# Tuning an antibody against a DUF4326 protein

An arginine projects from a loop of the target, a DUF4326 domain-containing protein from Alphaproteobacteria, into a site dotted with prolines and charges of both signs. The binder is an antibody Fv. Every structure and binding outcome here is a computed prediction, not a measurement.

Target sequence: MTPSPNTGLNDGVLEKPRRVQLSRRKGWRMPENTVSVARPNRFGNPYPIGREGPLERVASDAEGAVGFFRAMMGDPELRAEAGYPDLEIIARELRGKNLACWCRLGDWCHADVLLELANTPKGTPHEEC

Starting antibody: VH: EVQLVESGGGLIQPGGSLRLSCAASGLTLRRVDMSWVRQAPGKGLEWVSVIFASGETLYADSVKGRFTISRDNSKNTLYLQMNSLRAEDTAVYYCARLSGERNSWGQGTLVTVSS VL: DIQMTQSPSSLSASVGDRVTITCQASQDISYALNWYQQKPGKAPKLLIYDADKLQTGVPSRFSGSGSGTDFTFTISSLQPEDIATYYCQQDYNYPYTFGQGTRLEIK

Co-folded model of the target and the binder:
């Protein structure tokens, strides 16, 4: 009945955070341990297809829109101009969470960039704890 | 130095229309999300509308269908067209950039809707 | 819509006191909470963004903390110029919403 969310604790084996596709179908519910990153949420991609992006360029397809998003994430000035959360906030909010967006699974989506950034280790500490 | 200067407020009868302007300097409106926020006399703050850098718009339910946010990028000016005004629309209207670190507000312009 | 409940609605304190104001969101808003100061006849001024980050030019006596649904704003040593109304505001999702405000007075 209730979908089994990917919480990373399934059968005692941790699972990697993944993309989730949002749906408007009756009865669909957001999985547990999942955050929407679709507009107009603060983690949405500010550069939609067909509209002006950074440096007055326009993305003609989803790959281009994700390319603009990745460029913004690598440039603190573009992030601040867009009003996008900084990398510290992305890590502390999205690490270990599934990320939901309207994009079809397998299509280009900024959620993949956020999954990468939020879940990148900060180096491997010694296992002494 | 960012400056946002609102104008166009005044006294209007219920059912009337008014257009507010917000002249911006020190930032380029086509590159940022801009909002209108209002404050009724002696009351708190209420977000009214946003125009995204992309040109998409959103509105508070209380003003949908009556208010229209727009901008003229060549004049670097934000607008709020207010139609079918009601007494509860009486407020100081601020234009504002509500983007975390880059937050900026104008001085506000008073709109009074009264018979 | 995300509702923001701020408390207290007013308070009085002496110069040098520690002042604490709280804000509760009706749902998890992560760290997406801002604190504003508004003096009479003036526009709001941002003090704290992303729950705990101090805006440039804001004195270090102001601070914020919290995440999820419960947030706290603190003035470590109240100064006379801190007389104002303080608002919390979420920017997690539109429509952006504000707390009802806390009026702070000096005894």
């Amino acid at each position: 009945m209730t979908p089994s969310p990917n919480t990373g604790l399934n059968d005692g084996v941790l699972e990697k955070p993944r993309r989730v596709q949002l749906s408007r179908r009756k009865g669909w519910r957001m999985p547990e341990n999942t955050v929407s990153v679709a507009r107009p949420n603060r983690f949405g991609n500010p550069y939609p297809i067909g509209r002006e992006g950074p440096l007055e360029r326009v993305a003609s397809d989803a790959e281009g829109a994700v390319g603009f998003f990745r460029a913004m994430m690598g440039d603190p000035e573009l992030r601040a101009e867009a009003g996008y959360p900084d990398l510290e906030i992305i890590a502390r909010e999205l690490r270990g969470k599934n990320l939901a967006c309207w994009c079809r699974l397998g299509d280009w989506c900024h959620a993949d960039v956020l999954l990468e950034l939020a879940n990148t280790p900060k180096g491997t500490p010694h296992e002494e704890c | 130095e960012v400056q946002l200067v609102e104008s166009g407020g005044g006294l209007i009868q219920p059912g009337g229309s008014l257009r507010l302007s917000c002249a911006a300097s020190g930032l380029t409106l086509r590159r940022v999300d801009m909002s209108w926020v209002r404050q009724a006399p002696g009351k708190g703050l209420e977000w009214v509308s946003v125009i995204f850098a992309s040109g998409e718009t959103l509105y508070a339910d209380s003003v949908k269908g009556r208010f229209t946010i727009s901008r003229d990028n060549s004049k670097n000016t934000l607008y709020l067209q207010m139609n079918s005004l009601r007494a509860e629309d009486t407020a100081v209207y601020y234009c504002a950039r509500l983007s975390g670190e880059r937050n900026s507000w104008g001085q506000g312009t008073l709109v009074t809707v009264s018979s | 819509d995300i509702q923001m409940t701020q408390s207290p609605s007013s308070l009085s304190a002496s110069v040098g006191d520690r002042v604490t104001i709280t804000c509760q969101a009706s749902q998890d808003i992560s760290y997406a909470l801002n604190w504003y100061q508004q003096k009479p006849g003036k526009a709001p001024k941002l003090l704290i963004y992303d729950a705990d980050k101090l805006q440039t030019g804001v004195p270090s006596r102001f601070s914020g903390s919290g995440s999820g649904t419960d947030f706290t704003f603190t003035i470590s040593s109240l100064q006379p110029e801190d007389i104002a109304t303080y608002y919390c505001q979420q920017d997690y999702n539109y429509p952006y919403t504000f707390g009802q405000g806390t009026r702070l007075e000096i005894k």

The prefixes H: and L: mark the antibody's heavy and light chains, each numbered sequentially; unprefixed residues are the target's. Each mutant is built on the running best and compared with it.

## L:D50E

L:Asp50 forms a salt bridge with that loop arginine, Arg42, and contacts Ile89 and Arg92. What does a longer acid do?

The swap is predicted to be helpful and is carried forward. Glutamate keeps these contacts, though it nears the like-charged Glu93 and L:Asn93 loses a hydrogen bond to the Asn41 backbone. Its extra reach may suit Arg42.

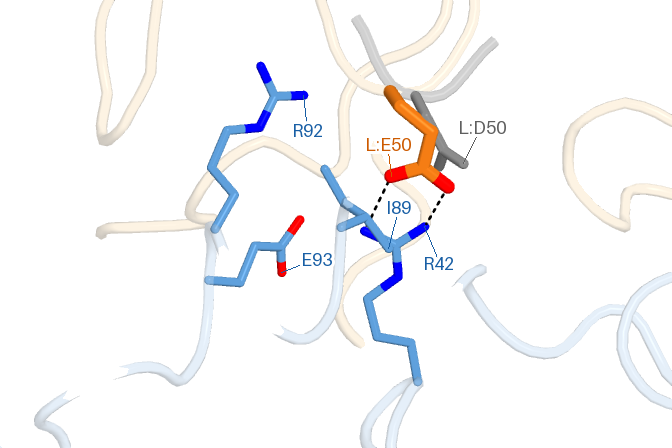
L:D50E, with the old side chain gray, the new one orange, and target residues Arg42, Ile89, Arg92 and Glu93 blue. These views use one predicted model apiece and draw its polar contacts as dashes; only those that persist from model to model count as bonds in the text.

## H:E56D

H:Glu56 pairs with Arg39 and rests against Arg51. What does a shorter acid do?

It is predicted to be harmless, and the running best stays unchanged. Aspartate bridges both arginines, so an added salt bridge need not bring a gain.

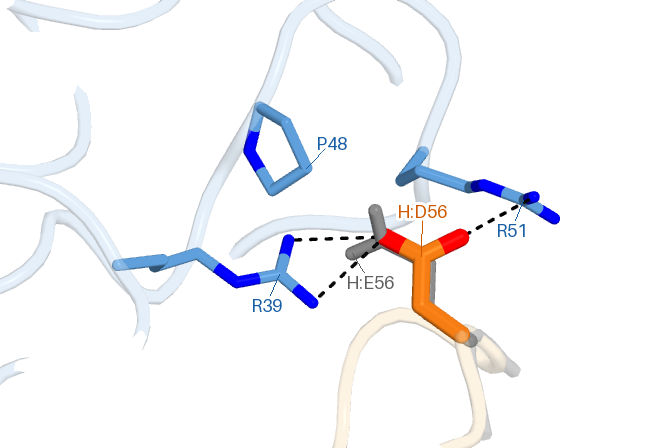
H:E56D with Arg39, Pro48 and Arg51.

## H:R31S

In the running best, H:Arg31 pairs with the target's Glu56. How does a small, polar serine fare?

It underperforms in silico. Serine only grazes the target, and H:Glu56 loses touch with Arg51. These contacts alone do not settle the cause.

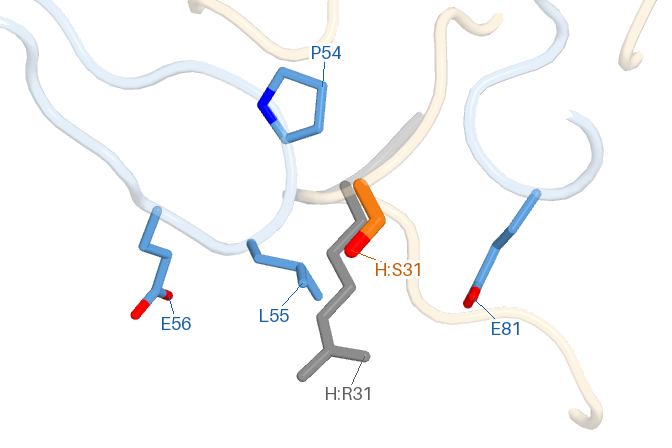
H:R31S with Pro54, Leu55, Glu56 and Glu81.

## H:R97L

H:Arg97 hydrogen-bonds to the Glu81 backbone. What happens with leucine there?

The mutant is a poorer predicted binder. Leucine makes no lasting contact, and H:Arg102 trades its Glu77 salt bridge for contact with Glu81. The original bond may help position the neighboring loop.

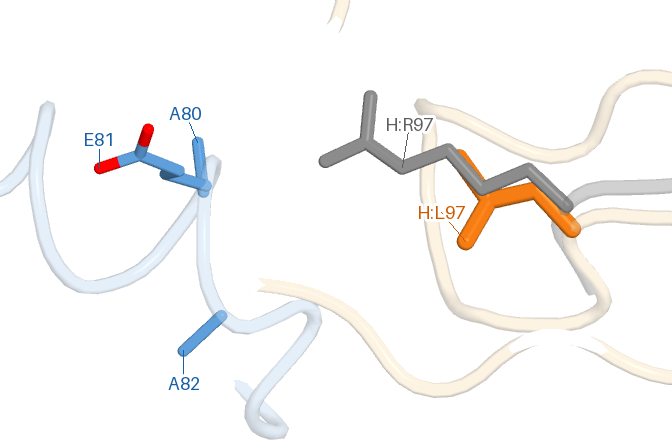
H:R97L with Ala80, Glu81 and Ala82.

## L:D52N

L:Asp52 pairs with Arg92. How does asparagine, similar in shape but neutral, compare?

The swap is predicted to be very harmful. The antibody has no reliable placement on the target, suggesting that charge matters here beyond shape.

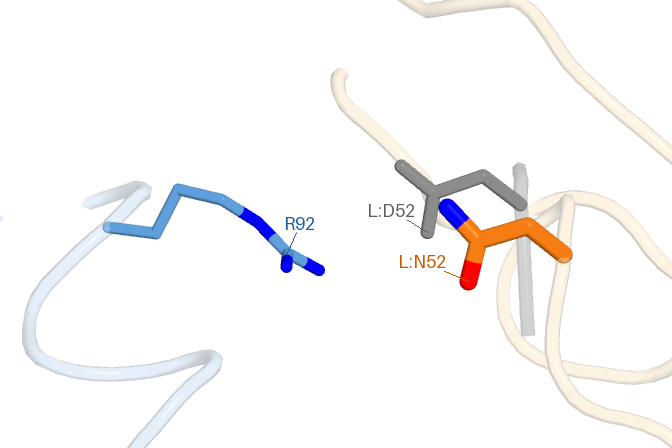
L:D52N with Arg92.

## H:R30S + H:G55A

H:Arg30 bridges Glu52 and Glu56, while H:Gly55 brushes Arg51. What follows when they become serine and alanine?

The pair underperforms in silico. Serine only skims Pro54 and Glu56, and alanine finds no steady partner. The lost salt bridges are a plausible cause, but neither swap is isolated.

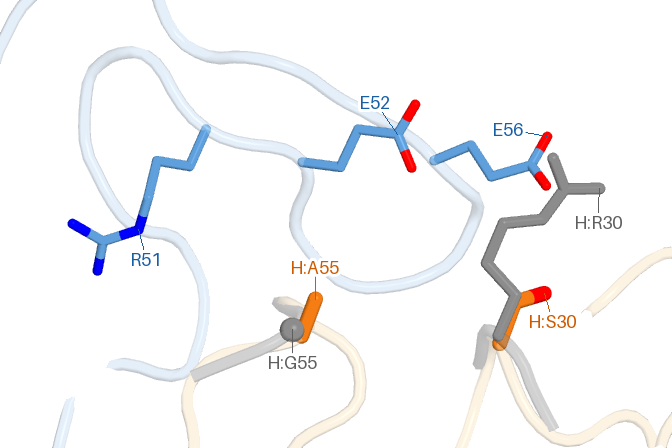
H:R30S + H:G55A with Arg51, Glu52 and Glu56.

## L:D91F

L:Asp91 also forms a salt bridge with Arg42. How does an aromatic ring serve instead?

It makes a far poorer predicted binder, with no dependable bound arrangement. Rings can stack on arginine, but this spot probably needs the charge or lacks the room.

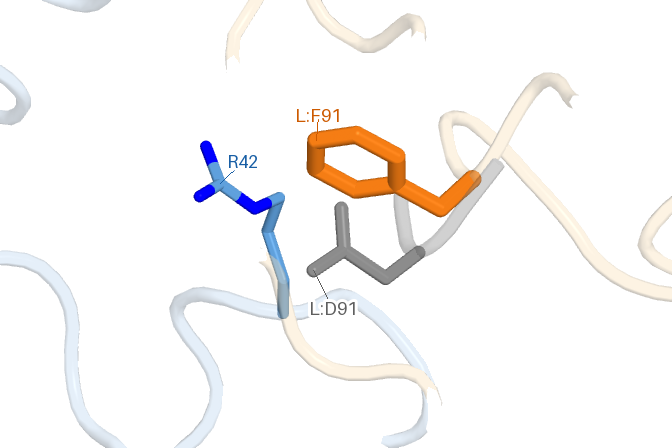
L:D91F with Arg42.

## H:R31D

H:Arg31 offers a positive charge to Glu56. What if that charge is reversed?

The mutant underperforms badly in silico. Aspartate scarcely reaches Glu81 and Ala82, and contacts elsewhere with Arg51 and Glu93 disappear. Repulsion from nearby target glutamates may shift the antibody.

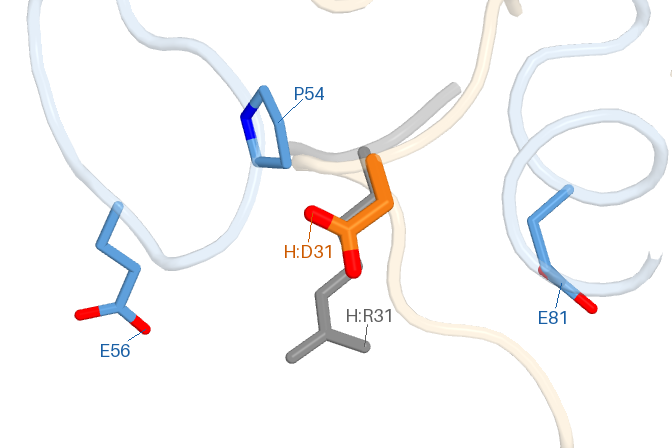
H:R31D with Pro54, Glu56 and Glu81.

## H:R102I + L:E50Y

H:Arg102 pairs with Glu77 and lies against Ala80; L:Glu50 pairs with Arg42. What do isoleucine and tyrosine do in their places?

Together they are predicted to be very harmful, leaving the binding geometry uncertain. Removing charged partners from both chains may be responsible, though this mutant cannot apportion the blame.

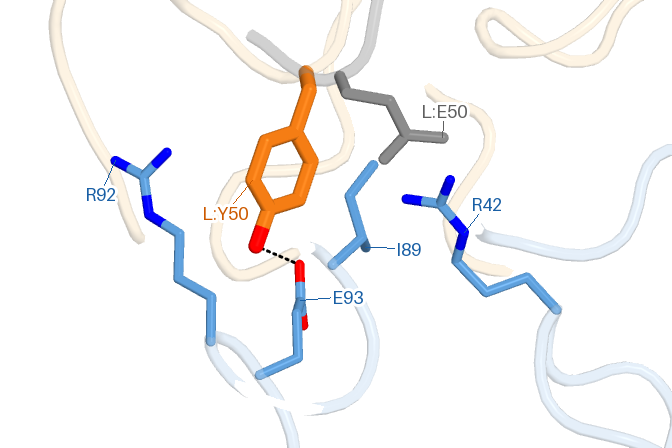
L:E50Y with Arg42, Ile89, Arg92 and Glu93.

## H:R31G

What if H:Arg31, the partner of Glu56, loses its side chain altogether?

The swap is predicted to be harmless, though it is not adopted. Glycine merely brushes Glu81 and Ala82, so the salt bridge appears dispensable. The contacts do not explain why glycine is tolerated when serine is not.

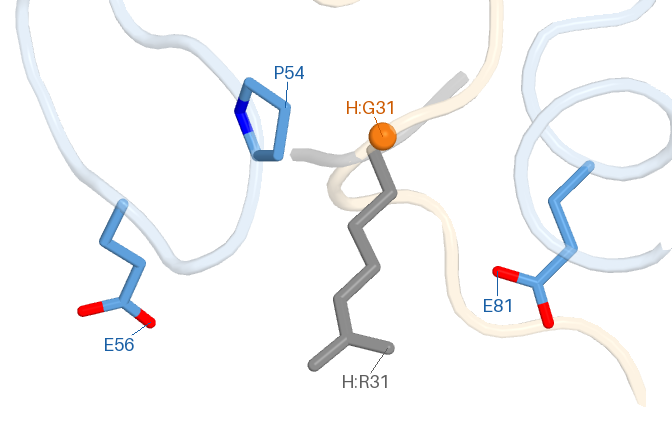
H:R31G with Pro54, Glu56 and Glu81.

## H:R102K + L:Y31V

H:Arg102 meets Glu77 and Ala80, while L:Tyr31 lies against Arg92 and Glu93. How do lysine and valine compare?

This is a much poorer predicted binder, and no convincing complex emerges. Valine may cover too little surface, or lysine may miss arginine's bonding geometry; the effects cannot be separated.

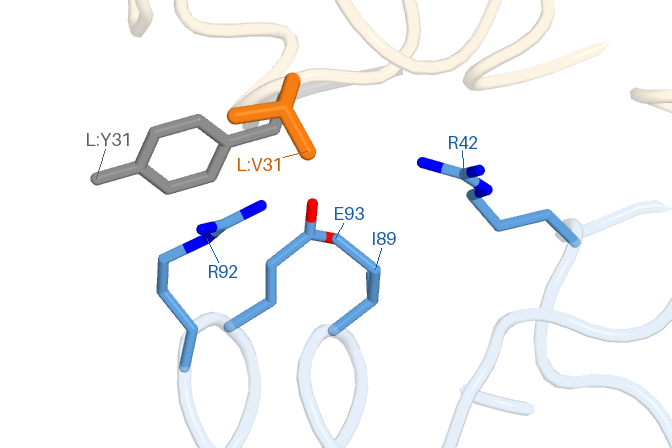
L:Y31V with Arg42, Ile89, Arg92 and Glu93.

## L:E50Y

L:Glu50 pairs with Arg42 but sits near the acidic Glu93. What does tyrosine do on its own?

It underperforms in silico. The ring contacts Ile89, Arg92 and Glu93 and hydrogen-bonds to the last, but Arg42 loses its salt bridges to this position and L:Asp91, which probably outweighs those gains. The steeper drop alongside H:R102I suggests that swap adds its own cost.

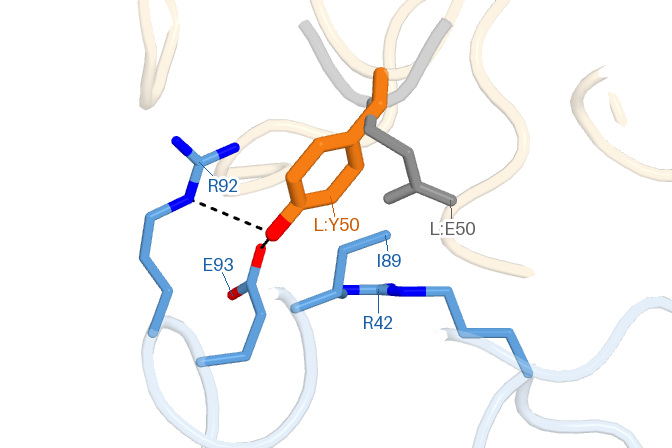
L:E50Y with Arg42, Ile89, Arg92 and Glu93.

## H:M34I + L:N93I

H:Met34 has no steady contact with the target, and L:Asn93 hydrogen-bonds to Asn41. What comes of isoleucine at both?

The mutant outperforms in silico and becomes the running best. L:Ile93 nestles against Pro40 and Asn41, while H:Ile34 stays out of contact. Nonpolar packing on the proline may help, but an internal effect of H:M34I cannot be excluded.

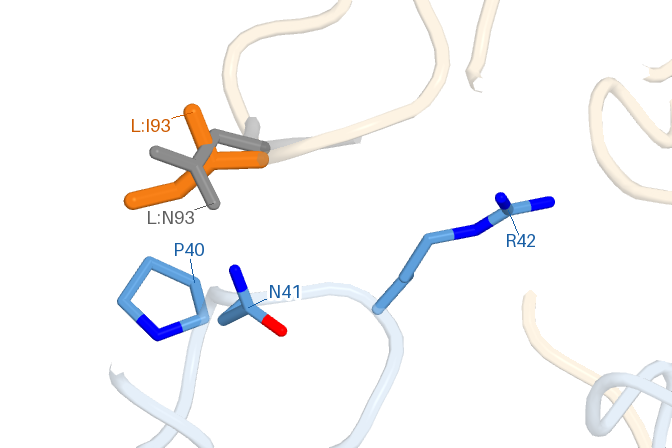
L:N93I with Pro40, Asn41 and Arg42.

## H:R30S + H:R31K

H:Arg30 now pairs with Glu56, and H:Arg31 leans on Pro54 and Glu81. How do serine and lysine fare?

The pair is predicted to be harmful. Serine hydrogen-bonds to Glu56, lysine bridges to Glu81, and H:Glu56 parts from Arg51. Both mutants containing H:R30S decline, which hints that this arginine matters without proving it.

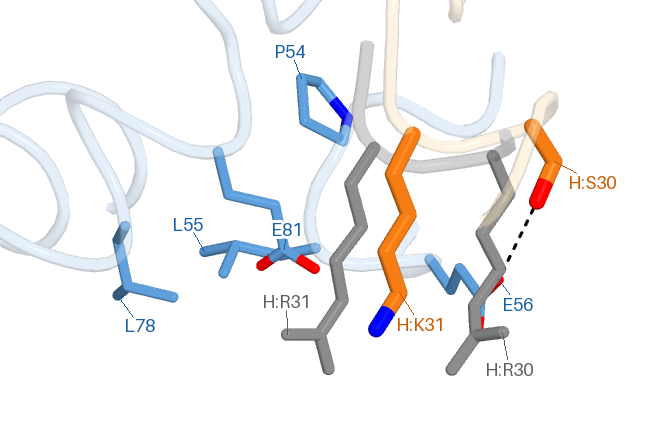
H:R30S + H:R31K with Pro54, Leu55, Glu56, Leu78 and Glu81.

## H:G100Y

H:Gly100, in the third heavy-chain binding loop, makes no lasting target contact. What does a bulky tyrosine do there?

It gives a better predicted binder and is carried forward. Tyrosine lies against Pro85 and Ile89 and hydrogen-bonds to Arg79 and Asp86. H:Glu101 gains a salt bridge with Arg79 and contact with Ala80, although H:Glu56 leaves Arg51. The ring probably fills unused space that suits both its nonpolar face and its polar tip.

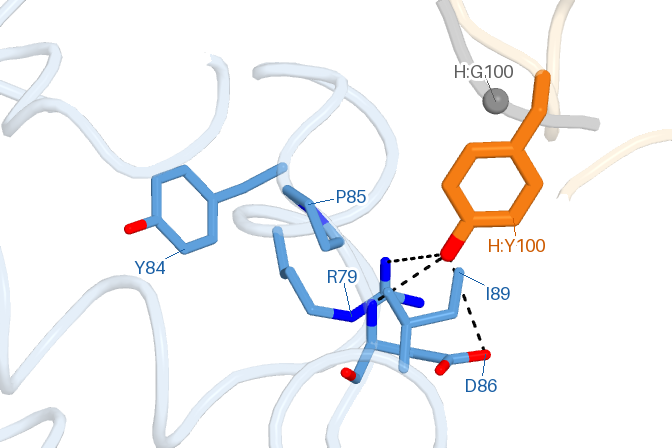
H:G100Y with Arg79, Tyr84, Pro85, Asp86 and Ile89.

## H:Y100E + L:A32Q

H:Tyr100 touches Arg79, Pro85, Asp86 and Ile89, and L:Ala32 sits against Arg42. What happens with glutamate and glutamine?

The mutant underperforms sharply in silico and cannot be placed with confidence. Glutamate may forfeit the ring's packing and repel Asp86, or glutamine may crowd Arg42, or both.

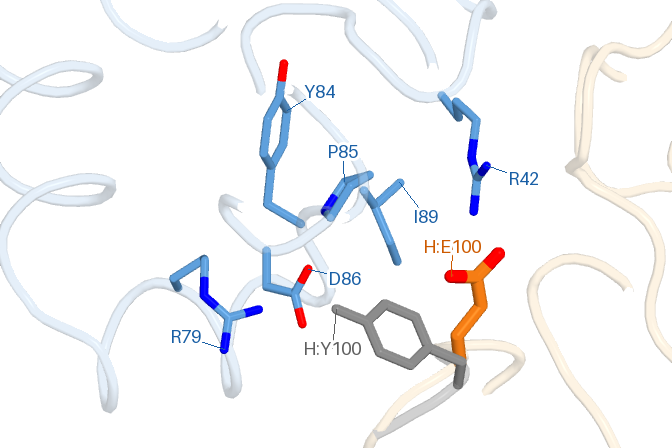
H:Y100E laid onto the earlier design's pose, with Arg42, Arg79, Tyr84, Pro85, Asp86 and Ile89.

## What the target wants

The overall best carries L:D50E + H:M34I + L:N93I + H:G100Y. It is a far better predicted binder than the start, with a confidently modelled interface.

Final antibody: VH: EVQLVESGGGLIQPGGSLRLSCAASGLTLRRVDISWVRQAPGKGLEWVSVIFASGETLYADSVKGRFTISRDNSKNTLYLQMNSLRAEDTAVYYCARLSYERNSWGQGTLVTVSS VL: DIQMTQSPSSLSASVGDRVTITCQASQDISYALNWYQQKPGKAPKLLIYEADKLQTGVPSRFSGSGSGTDFTFTISSLQPEDIATYYCQQDYIYPYTFGQGTRLEIK

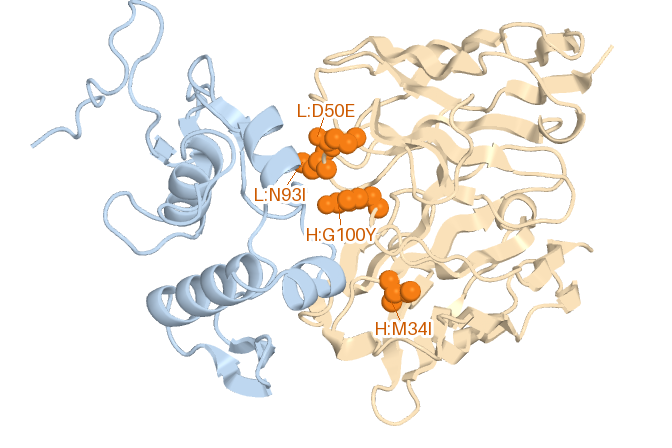
The final complex, with the target pale blue, the antibody pale orange and the changed side chains as orange spheres.

The predictions favor light-chain acids facing the target's arginines: L:Glu50 and L:Asp91 at Arg42, and L:Asp52 at Arg92. On the heavy chain they favor a hydrogen-bond donor, H:Arg97, at the Glu81 backbone. Paired swaps give less direct support for H:Arg30 at Glu52 and Glu56, and H:Arg102 at Glu77.

For packing, they favor a ring with a polar tip, H:Tyr100, over Pro85 and Ile89, and possibly the nonpolar L:Ile93 at Pro40. Keeping the aromatic L:Tyr31 and small L:Ala32 is prudent, though neither is tested alone.

They disfavor replacing those light-chain acids with neutral side chains, even ones that add contacts. H:Arg31 can give way to glycine, but serine and especially aspartate are predicted to be harmful there.